# Reshaping a helical minibinder against SpoVG

The target, septation protein SpoVG: MQITDIKVRKLFNEGPMKAIVSVTFDGQLAVHDIKVIYARDKFFIVMPSRKNPDETYRDIVHPINAQFRGVLESAVVEAYEAALAQQEAEQAQAAAEAKEAEGTATV

The starting 63-residue binder: SLEEFMREMYDLVDRFFSRSDELESLGASEETDKLLTELYSRFSPSMNRLLDRYEKMMEELED

The binder has two helices. Helix 1 lies against target P16, A39, R40, K42 and F44. Helix 2 runs from target I64, A66 and R69, across V46 to S49, and on to Y57 and M17. All structures and binding effects described here are computed, and none is measured. Mutations always refer to the binder, and each step is built on and compared with the running best.

## Contacts around the rim

Step 1 is L51G/Y54H. Binder L51 rests on target M17, K35 and I37, and Y54 on target P16 and M17. The variant is predicted to bind about as well, so the start remains the running best. Glycine gives up most of the leucine's packing, while H54 meets target F12 and M17 and hydrogen-bonds to the E14 backbone, which may compensate.

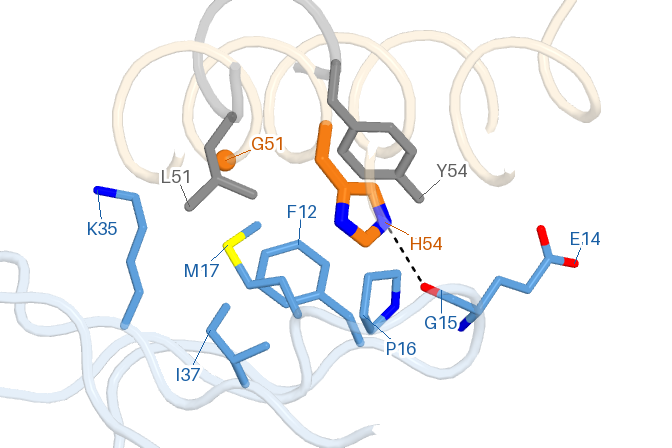
L51G/Y54H near target F12, E14, P16, M17, K35 and I37, with old side chains gray, new ones orange and target residues blue. The close-ups each come from a single predicted structure, whose polar contacts are dashed; only those that persist from model to model count as bonds in the text.

Step 2, D33G/F43I, replaces an aspartate that touches target N65 and hydrogen-bonds to the A66 backbone, along with a phenylalanine lying on target F44. This is expected to hurt. G33 only grazes target A66 and I43 has no lasting contact. Either loss could matter, as could glycine's tendency to loosen a helix.

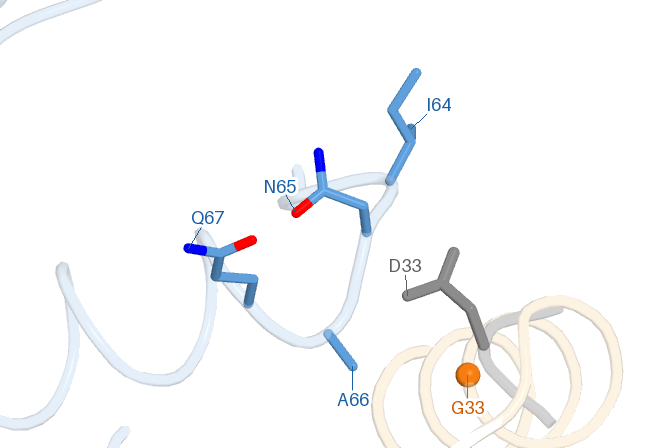
D33G beside target I64, N65, A66 and Q67.

In step 3, Y40Q/Y54H, the first tyrosine starts against target R69 and the second against target P16 and M17. The pair is expected to reduce affinity. Q40 still touches target R69 and adds a hydrogen bond, but this time H54 finds no stable partner. The new bond may not repay the lost aromatic packing.

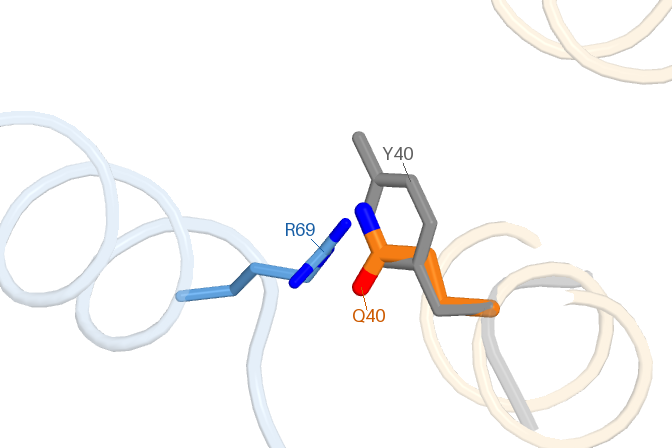
Y40Q next to target R69.

Step 4 tries D14T/R49H, where D14 forms a salt bridge with target R40 and R49 lies on target Y57. It is predicted to bind worse. H49 stays on the tyrosine, while T14 offers the arginine only a neutral hydrogen bond. Losing the charge pair is a plausible cause, though the mutations are not tested separately.

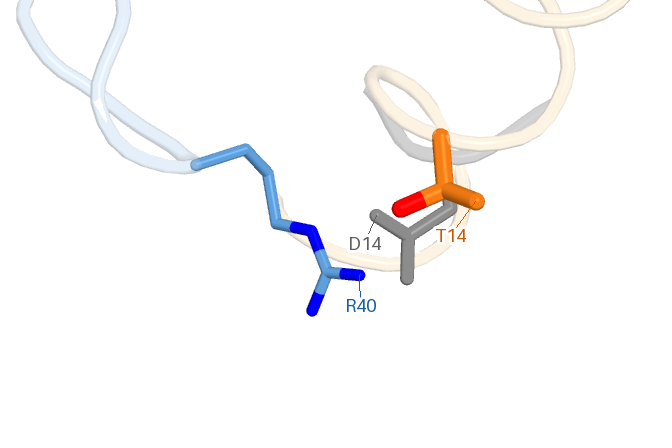
D14T next to target R40.

## The middle of helix 2 and the surrounding polar contacts

Step 5 is S41R/S44D. Binder S41 hardly reaches target D59 and H62, and S44 hydrogen-bonds to the backbone of target M47. The change is expected to enhance affinity and becomes the running best. R41 forms a salt bridge with target D59 and leans on H62. D44 keeps the backbone bond, packs against target V46 and M47, and pairs with R69. Together these gains seem to outweigh placing D44 near the similarly charged target D59.

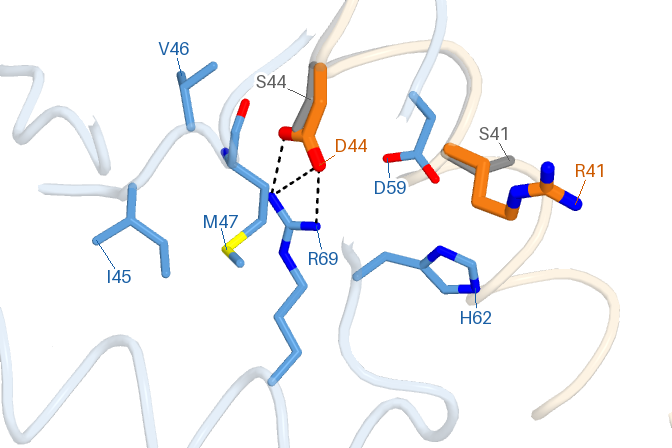
S41R/S44D among target V46, M47, D59, H62 and R69.

Step 6, F5A/D14E, alters a ring resting on target P16 and the acid paired with target R40. Predicted binding is essentially unchanged, and neither mutation is kept. A5 loses the proline contact, while E14 preserves the salt bridge. This suggests that the ring is dispensable and that either acid can serve.

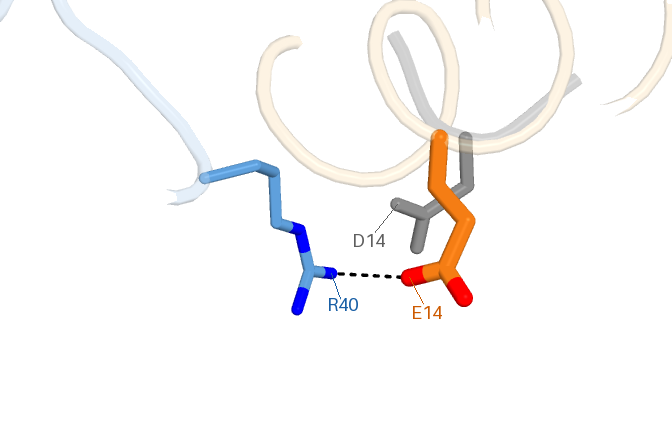
D14E next to target R40.

Step 7 makes T37R/R49E, at residues touching target I64 and Y57 respectively. The result is predicted to bind much worse. Both contacts survive, and R37 adds a bond to the target I64 backbone, but binder D33 and L36 lose their hold on the target's N65–A66 stretch. The bulky arginine may displace these neighbors, although the charge reversal at 49 could also contribute.

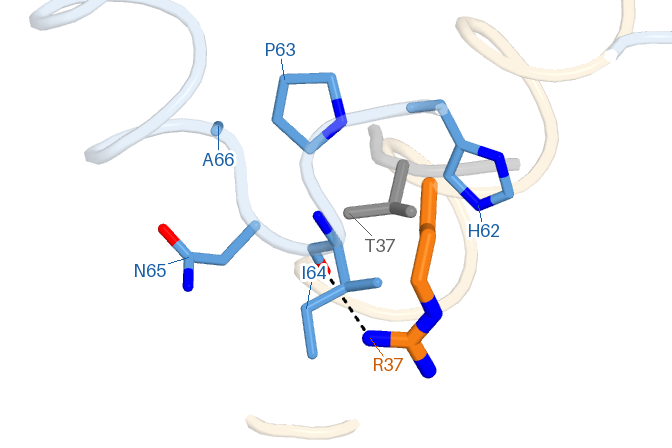
T37R beside target H62 through A66.

In step 8, Y10F/D33N, the tyrosine sits on target A39 and R40, and the aspartate contacts target N65 and the A66 backbone. Little change in affinity is expected, and the running best stands. F10 packs as before, and N33 hydrogen-bonds to the backbone of target I64 and A66. Apparently neither the hydroxyl nor the negative charge is essential.

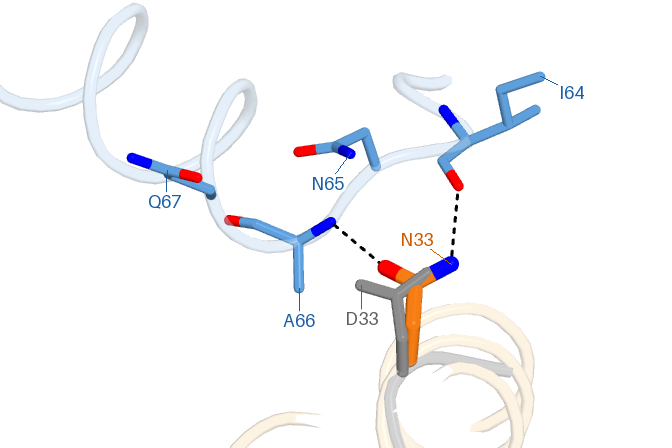
D33N beside target I64 through Q67.

## The target's strands and neighboring loops

Step 9 is Y10H/F17L. Binder Y10 covers target A39 and R40, while F17 covers target K42 and F44. The variant is predicted to bind similarly and is set aside. H10 retains target R40 and L17 retains target F44, which binder F16 now also touches, perhaps offsetting the smaller side chains.

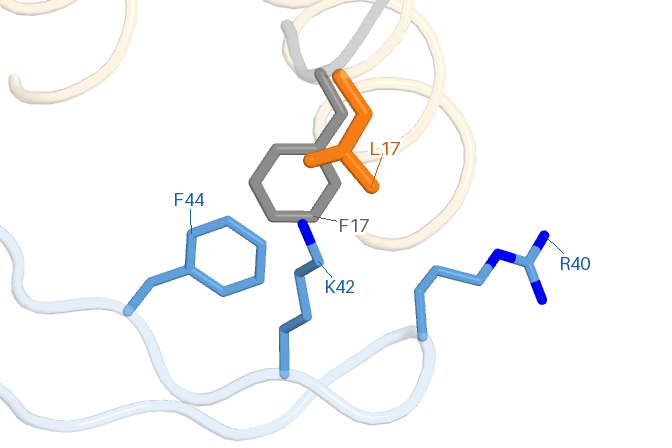
F17L near target R40, K42 and F44.

Step 10, R49I/D52I, changes residues lying against target Y57, with D52 also hydrogen-bonded to it. The expected effect is neutral, so the running best stays. Both isoleucines pack against the ring, suggesting that nonpolar contact can stand in for the hydrogen bond.

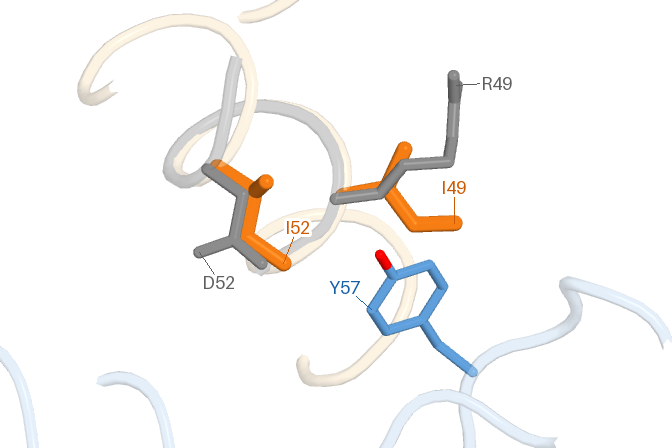
R49I/D52I around target Y57.

Step 11 introduces D14N/L51R, replacing the partner of target R40 and the leucine on target M17 and I37. This is expected to hurt badly. No reliable bound arrangement emerges, so contacts cannot explain it. On chemical grounds, asparagine cannot keep the salt bridge, and arginine may fit poorly on a nonpolar patch beside target K35.

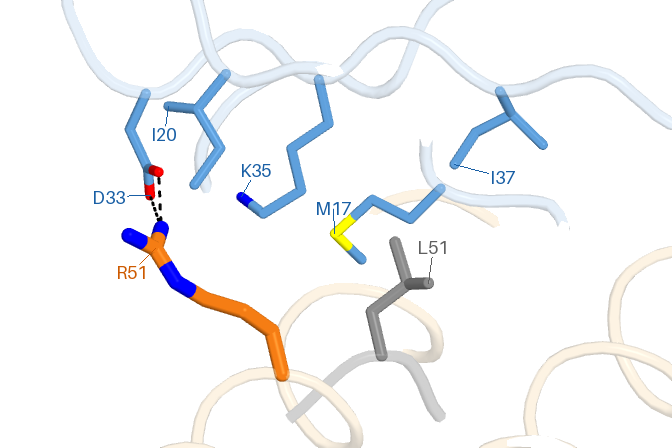
L51R near target M17, I20, D33, K35 and I37.

In step 12, P45V/E55Q, the proline touches target Y57 and D59, and the glutamate touches target M17. This design is predicted to bind better and is carried forward. V45 adds target R58 to the proline's contacts, and Q55 stays on target M17. Binder Y40 and R41 also gain packing on target A66 and D59 respectively. Proline lacks the backbone NH that a helix uses, so replacing it may seat helix 2 better, though Q55 could share the credit.

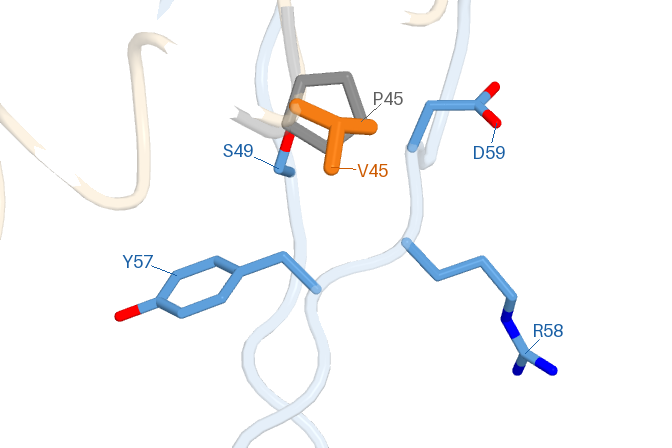
P45V near target S49, Y57, R58 and D59.

Step 13 is M9R/D14N. Binder M9 rests on target P16, and D14 pairs with target R40. The combination is expected to reduce affinity sharply, and the binder cannot be placed with confidence. D14N is shared with step 11, which casts suspicion on it, but both variants also put arginine at a nonpolar contact.

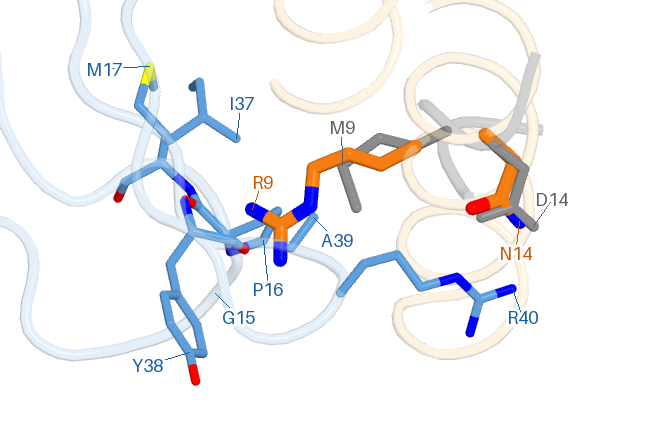
M9R/D14N laid onto the earlier design's pose, near target P16, I37, A39 and R40.

Step 14, T37V/D63Q, changes a threonine against target I64 and the binder's terminal residue, which has no persistent contact. It is expected to help and becomes the running best. V37 touches both target I64 and N65, while Q63 stays unengaged and binder Y54 eases off target P16. Valine resembles threonine in shape but is nonpolar, which may suit this spot. Any effect of Q63 is not visible in the contacts.

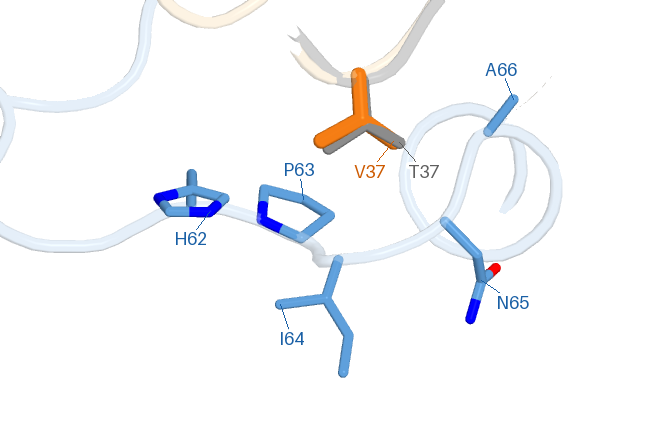
T37V beside target H62 through A66.

Step 15 tries L51S/Y54D. Binder L51 lies on target M17 and I37, while Y54 now only skims target E14, G15 and P16. The variant is predicted to bind far worse. S51 scarcely reaches target M17, D54 has no stable partner, and binder Q55 loses target M17. Since glycine at 51 is tolerated in step 1, losing leucine is probably not the whole story. Here position 54 offers no compensation, and its charge may repel target E14.

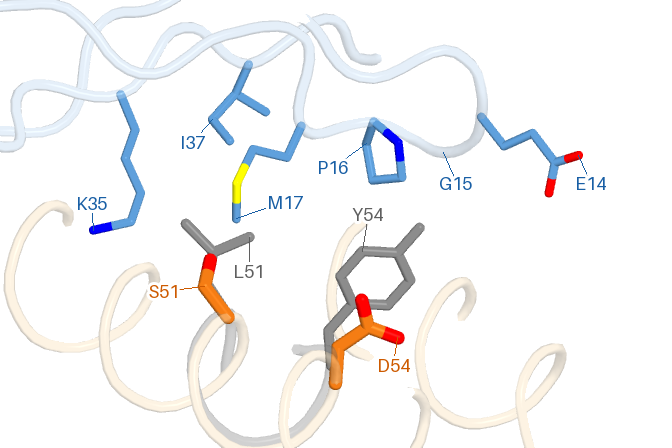
L51S/Y54D near target E14 through M17, K35 and I37.

Step 16, F5T/M9F, replaces residues that both touch target P16. It is expected to enhance affinity and is kept. T5 leaves the interface, but F9 spans target P16, I37 and A39, and binder Y54 returns to target P16. The broader packing probably outweighs the losses, which include binder R41's salt bridge to target D59 and L51's contact with target M17.

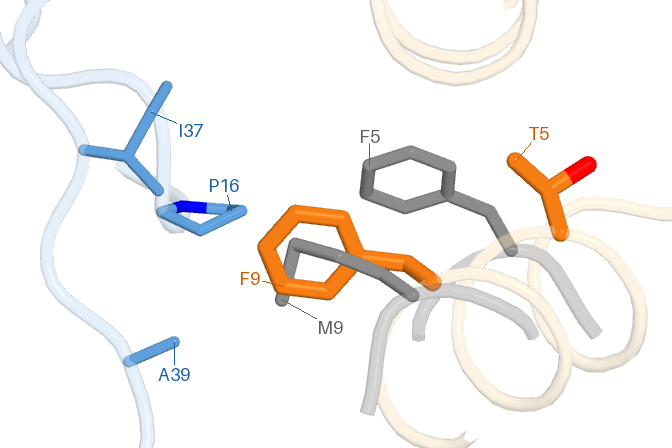
F5T/M9F near target P16, I37 and A39.

Step 17 is F17L/F43S. Binder F17 lies across target R40, K42 and F44, and F43 also touches target F44. Predicted binding is about the same, and the running best is retained. Neither new residue holds target F44, but binder M47 picks up that contact, possibly cushioning the loss.

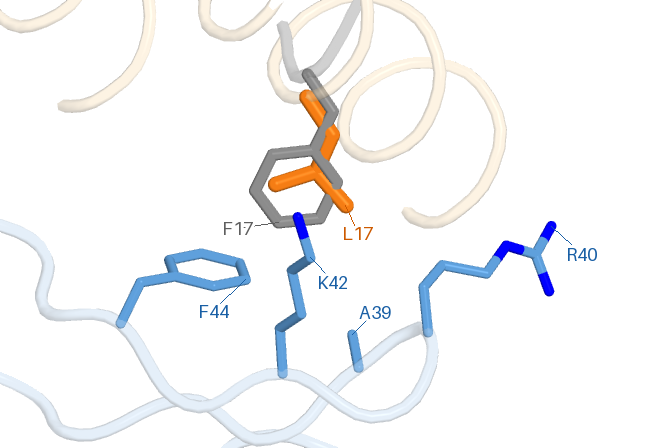
F17L near target A39, R40, K42 and F44.

## The whole interface

The overall best carries F5T/M9F/T37V/S41R/S44D/P45V/E55Q/D63Q and is predicted to bind far better than the start, with a confidently modelled interface.

Its sequence: SLEETMREFYDLVDRFFSRSDELESLGASEETDKLLVELYRRFDVSMNRLLDRYQKMMEELEQ

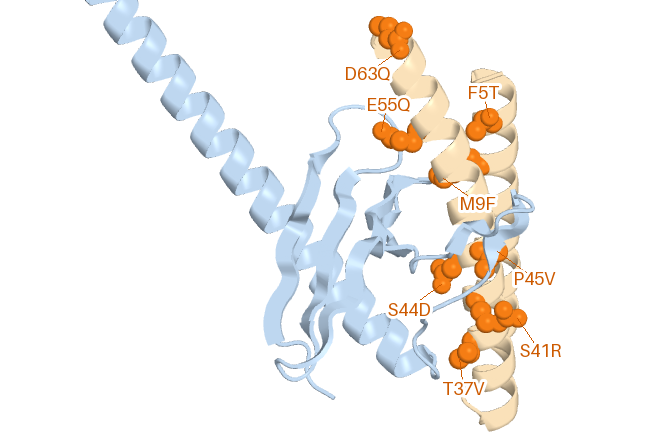
The final complex, with the target pale blue, the binder pale orange and side chains that differ from the start as orange spheres.

On helix 1, the predictions favor an aromatic residue at 9 to cover target P16, I37 and A39, and an acid at 14 for target R40. On helix 2, they favor a hydrogen-bonding side chain at 33, a compact nonpolar one at 37, arginine at 41 together with aspartate at 44 toward target D59, H62 and R69, and valine over proline at 45. Binder Y40 looks worth keeping against target R69. Binder N48 hydrogen-bonds to target K35, S49 and the M47 backbone, though it is never varied. Positions 5, 10, 17 and 52 appear more forgiving.

The predictions argue against a neutral residue at 14, glycine at 33, arginine at 9, 37 or 51, glutamate at 49, and serine at 51 combined with aspartate at 54. Because all mutations come in pairs, each single-position preference remains an inference.